# A nanobody against a metal-sulfur cluster assembly factor

Let's begin with a tryptophan. It sits in a loop of our target, a metal-sulfur cluster assembly factor from Micrococcaceae, and offers a broad aromatic ring to an approaching binder.

Here is the target: MTETEISASRAINLEPPPLRDVQVALKDVVDPDLGANVVDLGLLYGLEYGDNNALVITMTLTSAACPLAGMIEEQVGKALSGIVGRWQLNWVWMPPWGPDRITDAGRNQMRALGPPPSATTCSEVGRS

And here is our starting nanobody: EVQLVESGGGLVQAGGSLRLSCVASGIISSTILLAWYRQPPGNERDWVATIIRGVLPYADSVKGRFTVSRDNAKNTLYLQMNSLEPEDTATYYCWDDDNDIWGQGTLVTVSS

Modelled complex:
């Protein structure tokens, strides 16, 4: 399916995908330091369709000192390519994230990776 | 089986510093998630800081003032608390998520 055919198909249907399919797609978006997906880390606060069926994604971060927002936005674009034509990402800081938001699946994903590497994307920030 | 023992609590004046220790009786080098929580008098337990796969998230109320770290050779988790405020008064607990265990707590009292 070419990009033109995908875009024309979405425009003709005017029917956005179910939000559960969007949430499943977002499980391809991984926090590069933790190695678990953003849904199972509890970073996804909300999904909704707004005006003109534009998807609004509400998210937070586990580490405010690390510039992961741009990396995560890039992954979101890749994960939603061909699924949602128009979306925006809304970064929020309320309610504050905490480790209690991590699901059992997120814990299992991190444990399967074993001990952390000696350096992360945020290594100069994460020590302090 | 792992047991956690916090220490280093005490009475300190506002603006002061304190370092808490949490000594584990077992190996913590493979533990993915270790955390500090605190329970202010008469209130629910609040999250403070976490080590999760080398990433160090902090609650907004302590960001820039508190630093969490770990010494795997000593099986010890640390919380360095600087610029203490009366609102930091609480019993501080360490948490090992992998083993689902808490320490007994250490009391920190910050006087104005």
């Amino acid at each position: 399916m070419t990009e033109t055919e995908i875009s024309a198909s979405r425009a003709i249907n005017l029917e956005p995908p179910p939000l559960r399919d969007v949430q499943v797609a977002l499980k391809d978006v991984v926090d590069p330091d933790l190695g678990a997906n953003v849904v199972d880390l509890g970073l996804l606060y909300g999904l909704e369709y707004g005006d003109n069926n534009a998807l609004v994604i509400t998210m937070t971060l586990t580490s405010a000192a690390c510039p992961l927002a741009g990396m995560i936005e890039e992954q979101v674009g890749k994960a939603l390519s061909g699924i949602v034509g128009r979306w925006q990402l809304n970064w929020v800081w309320m309610p504050p994230w905490g480790p209690d938001r991590i699901t059992d699946a997120g814990r299992n994903q991190m444990r399967a990776l074993g001990p952390p590497p000696s350096a992360t994307t945020c290594s100069e920030v994460g020590r302090s | 089986e792992v047991q956690l023992v916090e220490s280093g609590g005490g009475l300190v004046q506002a603006g002061g510093s304190l370092r808490l220790s949490c000594v584990a009786s077992g190996i913590i080098s493979s533990t993915i998630l270790l955390a500090w929580y605190r329970q202010p008098p008469g209130n629910e337990r609040d999250w403070v800081a976490t080590i999760i796969r080398g990433v160090l998230p902090y609650a907004d109320s302590v960001k820039g003032r508190f630093t969490v770290s770990r010494d795997n050779a000593k099986n010890t988790l640390y919380l360095q608390m600087n610029s203490l405020e009366p609102e930091d008064t609480a019993t501080y607990y360490c948490w090992d998520d992998d083993n689902d265990i808490w320490g007994q707590g250490t009391l920190v009292t910050v006087s104005s």

Every structure and binding effect you will meet is a computed prediction, with no laboratory measurement behind it. We number each chain sequentially, without an antibody numbering scheme.

That tryptophan is the target's W97. The binder's W47 covers it along with G98 and P99, while the binder's Y37 hydrogen-bonds to target D100. CDR1 and CDR3 meet a target helix carrying R107, M110 and R111, and CDR2 reaches the target loops around L34 and P116. Each variant mutates the template, our best binder so far, and is compared with it.

## CDR2 and the loop around target L34

For G54Y+V55L+P57M, all in CDR2, the predicted binding outlook is negative. L55 still lies against target D33 and L34, and M57 against T62 and W97. The tyrosine finds no lasting partner, and the binder settles differently, bringing its Y58 to target E124. We cannot single out a cause, and we keep the template.

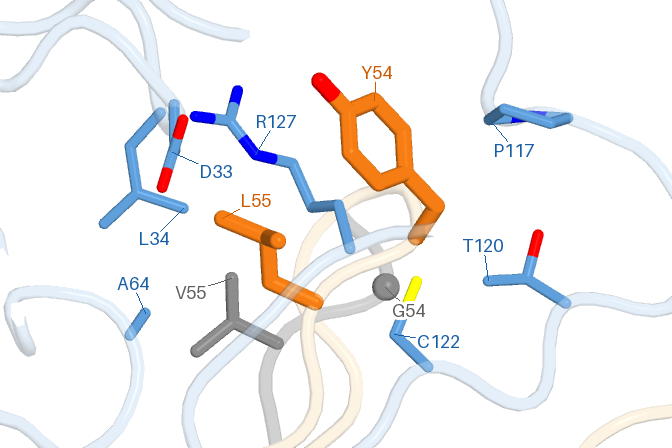
V55L and G54Y near target D33, L34 and P117, with old side chains gray, new ones orange and target residues blue. Only one of the repeated predictions is pictured each time, with dashes for its possible hydrogen bonds; only those that persist from model to model count as bonds in the text.

G54V alone is predicted to harm binding. Where the glycine only grazed target P116, valine touches D33 and P117, so added contact is no guarantee of improvement. Perhaps this turn needs backbone angles that come easily only to glycine.

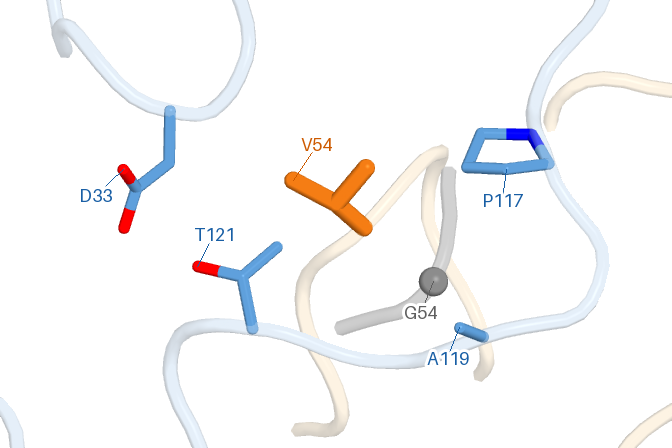
G54V beside target D33 and P117.

With P57M alone, the modelled interaction is essentially unaffected. The flexible methionine keeps proline's contacts with target T62 and W97 and adds L34. Elsewhere, binder R53 gains a hydrogen bond to the target's P115 backbone, while binder D97 loses its salt bridge to R111. These may offset each other, and the template stays.

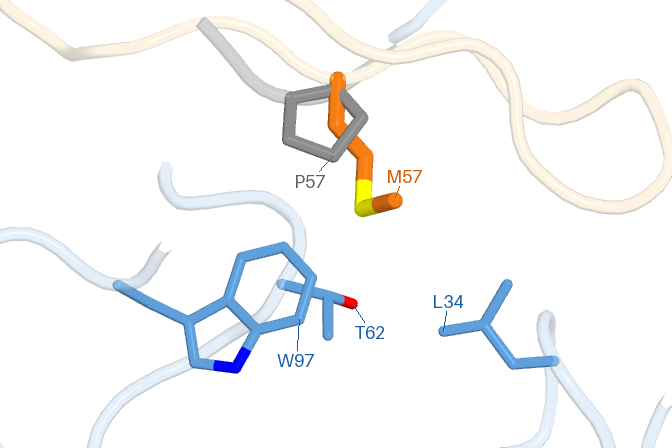
P57M with target L34, T62 and W97.

## Around target M110 and the C-terminal stretch

In this model, R53N appears to leave the binder better at binding. The arginine spread across target L34, M110, L113 and P116. Asparagine gives up most of that, yet its short amide still hydrogen-bonds to the backbone of M110 and G114. The binder reseats, drawing its P57 away from target T62 and W97, but its Y37 engages P99 and D100 more closely and its G54 bonds to the G126 backbone. The shorter side chain plausibly allows a better overall fit. This becomes our template.

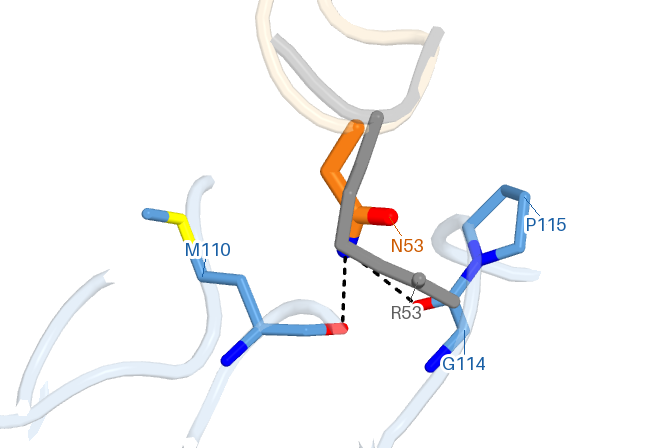
R53N near target M110, G114 and P115, with the old binder laid onto the new pose.

Against that template, G54H+V55Y+L56Y is predicted to be a much weaker binder. H54 and Y55 both touch target P116, and Y55 bonds to the D33 backbone. But the binder moves, and the backbone hydrogen bonds from its positions 54 and 56 to target G126 and E124 disappear. Y56 merely brushes S123. These rings may be too bulky for the strands to pair.

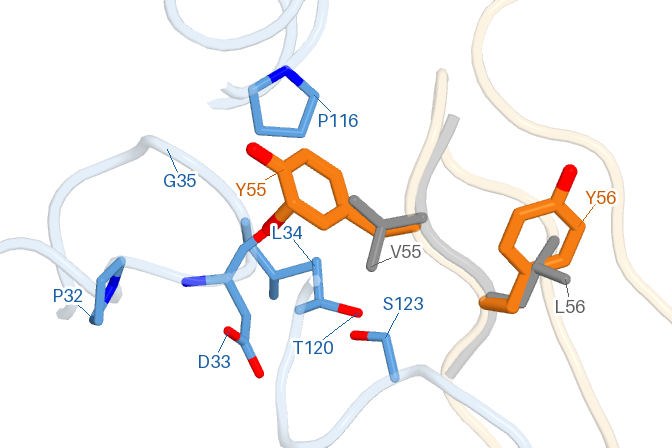
V55Y and L56Y among target D33, L34, P116 and S123.

After T50I+G54F+L56W, the computed affinity is far lower. Here those backbone bonds survive, F54 rests on target G114 through P116, and I50 adds W97 to threonine's contact with P99. However, the binder repositions and its Y37 loses its hydrogen bonds to target D100. New hydrophobic contact seems a poor trade for that polar anchor.

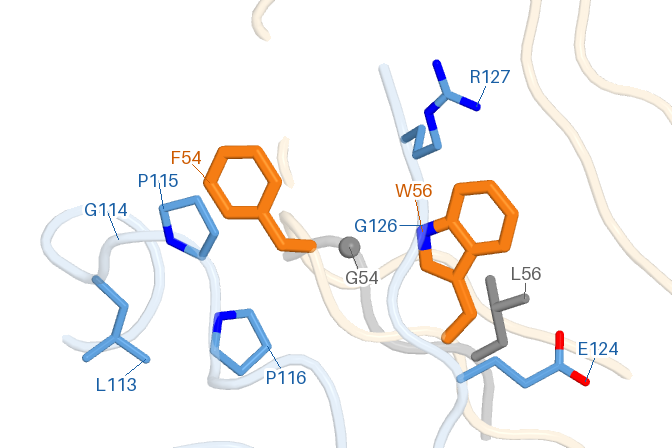
L56W and G54F by target P115, P116, E124 and G126.

For L33Y+G54Y+W95I, the predicted outlook is strongly negative. In the template, binder L33 in CDR1 and W95 in CDR3 both lean on target P99, and W95 also meets D100. The variant cannot be placed reliably, so we have no new contacts to read. Disturbing the cover over P99 is one possible cause.

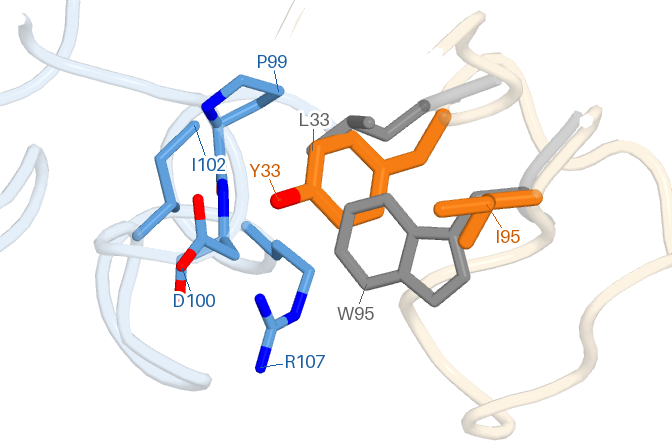
L33Y and W95I near target P99, D100 and R107, with the variant laid onto the template's pose.

N53R+P57M+D98E is expected to harm binding. In CDR3, E98 preserves aspartate's salt bridge to target R111, and M57 reaches T62 and W97. The restored arginine bonds to the L34 backbone again, while CDR2 loses its backbone pairing with target E124 and G126. That fits the earlier preference for asparagine, which we retain.

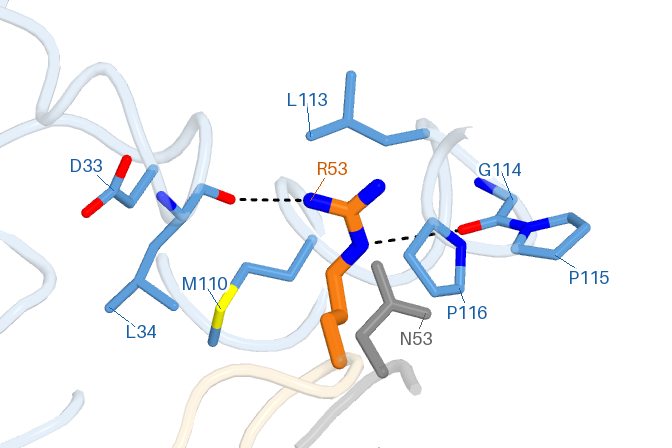
N53R among target L34, M110, L113 and G114.

## The CDR loops along the target's helices

With T31S+V55L+D97G, the modelled interaction is favoured. Binder position 31 makes no lasting contact as threonine or serine. L55 keeps valine's contacts with target L34 and P116 and extends to T120 and S123. G97 gives up a salt bridge to target R107, which binder L33 now touches. Leucine's longer reach may help, though the mutations arrive together and V55L also featured in an earlier loss. We carry all three forward.

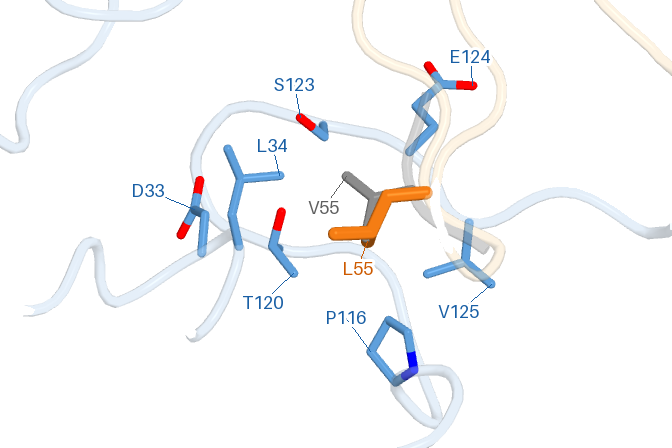
V55L with target L34, P116, T120 and S123.

In this model, N53F appears to leave the binder worse at binding. The ring lies against target R111, G114 and P115, but it cannot replace the amide's hydrogen bonds to the M110 and G114 backbone. This spot at the end of the helix seems to want a compact polar partner.

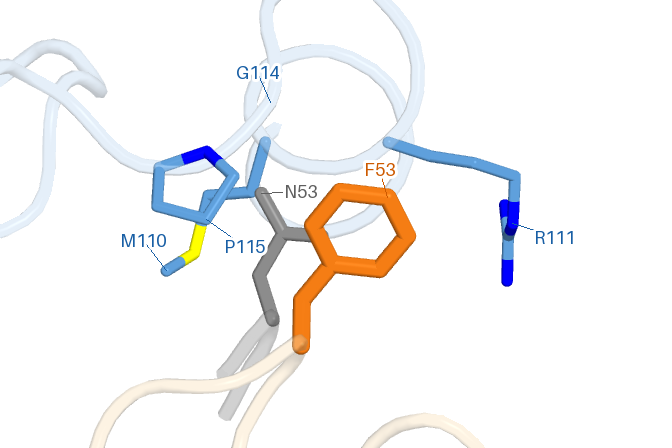
N53F beside target M110, R111, G114 and P115.

Compared with the template, N53Q+L55N is probably the weaker binder. Glutamine, one carbon longer, keeps the bond to target M110 but misses G114. N55 bonds to the target's D33 backbone while abandoning P116, T120 and S123, and the backbone pairing with E124 and G126 goes too. Either mutation could be responsible.

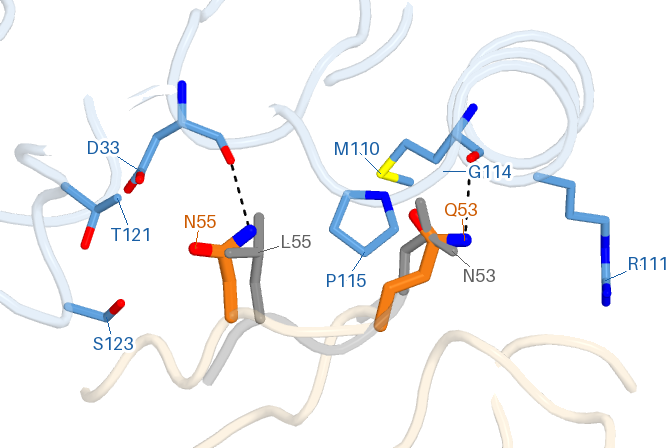
L55N and N53Q near target D33, M110, G114 and S123.

After L33Q, the predicted affinity is lower. Leucine nestled against target P99 and R107. Glutamine hydrogen-bonds to R107 and the P99 backbone, but no longer covers the proline ring. Nonpolar contact appears to be worth more here, perhaps because an amide must shed water to make those bonds.

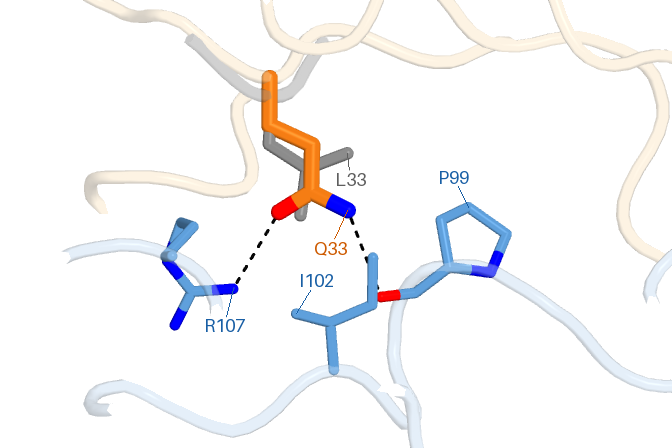
L33Q with target P99, I102 and R107.

For L33Q+A35L+N53M, the computed outlook is strongly negative. No dependable arrangement of the complex emerges, so we can only reason from the template. Binder L33's nonpolar contact and N53's amide are both removed, and leucine may be too large where A35 just skimmed target P99.

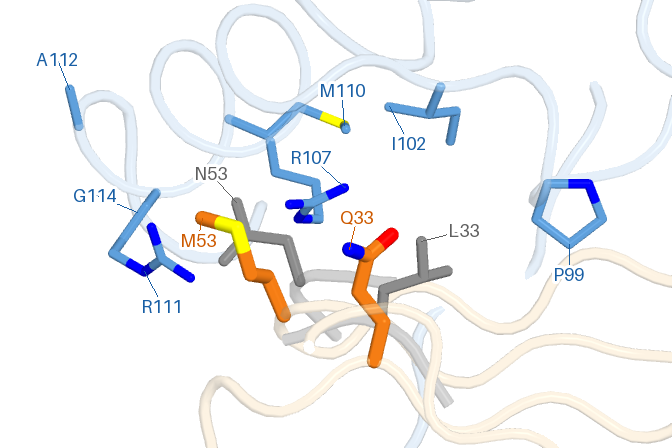
N53M and L33Q near target P99, R107, M110 and G114, with the variant laid onto the template's pose.

## CDR2, CDR1 and the target's prolines

G54R is predicted to harm binding. The backbone bond to target G126 remains and the arginine touches P115, but neighbouring binder N53 loses its bond to G114 and its close contact with M110. As with valine, a side chain here may unsettle the turn, so glycine stays.

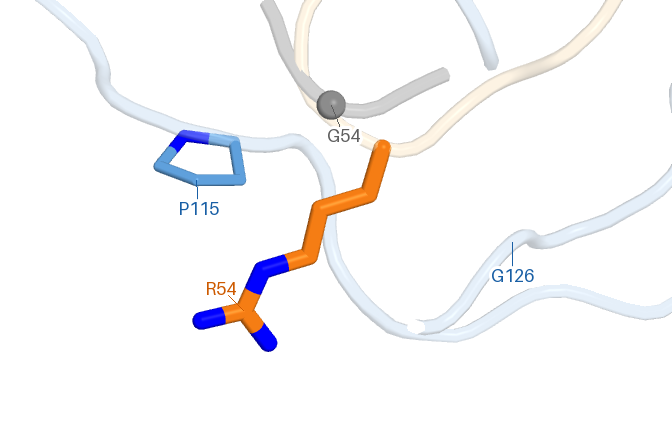
G54R beside target P115 and G126.

With L33W+L56A+Y58L, the modelled interaction is strongly disfavoured. The binder finds no convincing placement. Tryptophan could crowd target P99 and R107, and alanine is too short to copy L56's side-chain contact along E124 to G126, while Y58 had only grazed T62. We cannot separate these effects.

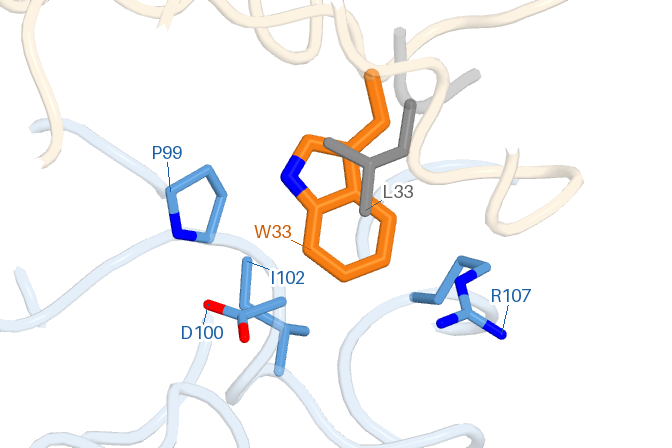
L33W near target P99, D100, I102 and R107.

In this model, P57M+Y58S appears to leave the binder better at binding. Proline only brushed target S123, whereas methionine spans T62, W97 and S123. S58 makes no lasting contact, and binder G54's bond to target G126 is lost, so that bond looks dispensable. P57M was neutral on the starting design, where proline already reached T62 and W97. It may now fill a gap, or removing the tyrosine may help. This becomes the template.

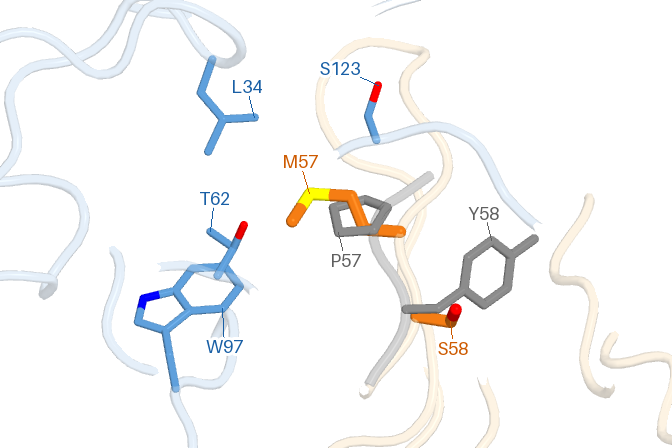
P57M and Y58S near target L34, T62, W97 and S123.

Against it, I32Q+N53R is probably the weaker binder. In CDR1, isoleucine lay along target R107, M110 and R111, but glutamine only skims R111. R53 again bonds to the target's L34 backbone in place of M110's. Both changes could contribute, and G54's renewed bond to target G126 does not compensate. We keep the template.

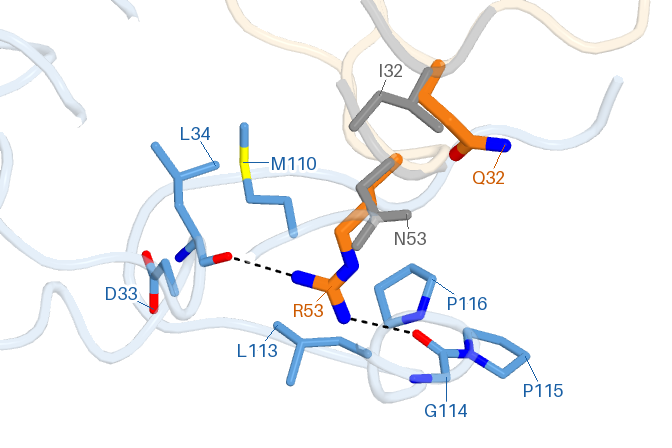
N53R and I32Q near target L34, M110, L113 and G114.

## What this target wants

Our best design carries T31S+R53N+V55L+P57M+Y58S+D97G. It is predicted to bind far better than the start, with a confidently modelled interface.

Its sequence is: EVQLVESGGGLVQAGGSLRLSCVASGIISSSILLAWYRQPPGNERDWVATIINGLLMSADSVKGRFTVSRDNAKNTLYLQMNSLEPEDTATYYCWDGDNDIWGQGTLVTVSS

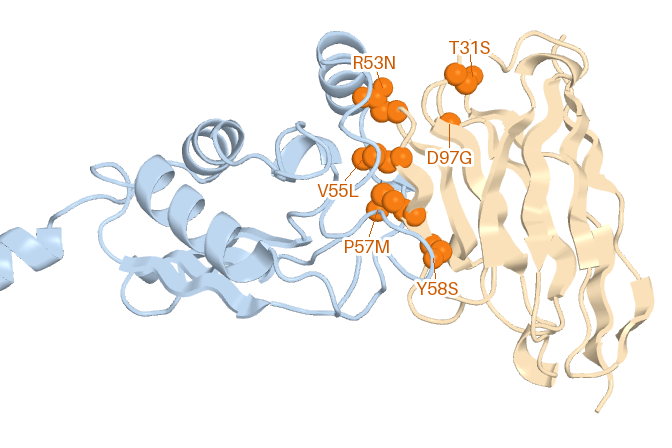
The final complex, with the target pale blue, the binder pale orange and side chains that differ from the start as orange spheres.

The predictions favour nonpolar cover over the target's W97 to P99, supplied by binder W47, L33, T50 and W95, with Y37 hydrogen-bonding to D100. Along the target's R107 to R111 helix, they favour aliphatic side chains at binder 32, 33 and 52. Binder D98 keeps a salt bridge to R111, while the acid at binder 97 appears expendable. In the framework, binder D60 adds hydrogen bonds to target S63 and A64.

In CDR2, they favour asparagine at 53, bonding to the target's M110 and G114 backbone, and glycine at 54. The best combination also has leucine at 55 against target P116 and T120, and methionine at 57 against T62 and W97, though neither shows a gain in isolation.

They discourage larger residues at binder 53, any side chain tried at 54, and glutamine at 33. Aromatic replacements at 33, 55 and 56 also fare badly, though only ever tested in combination. Extra contacts repeatedly fail to improve the predicted binding, so ask of each mutation what it does to the fit around it.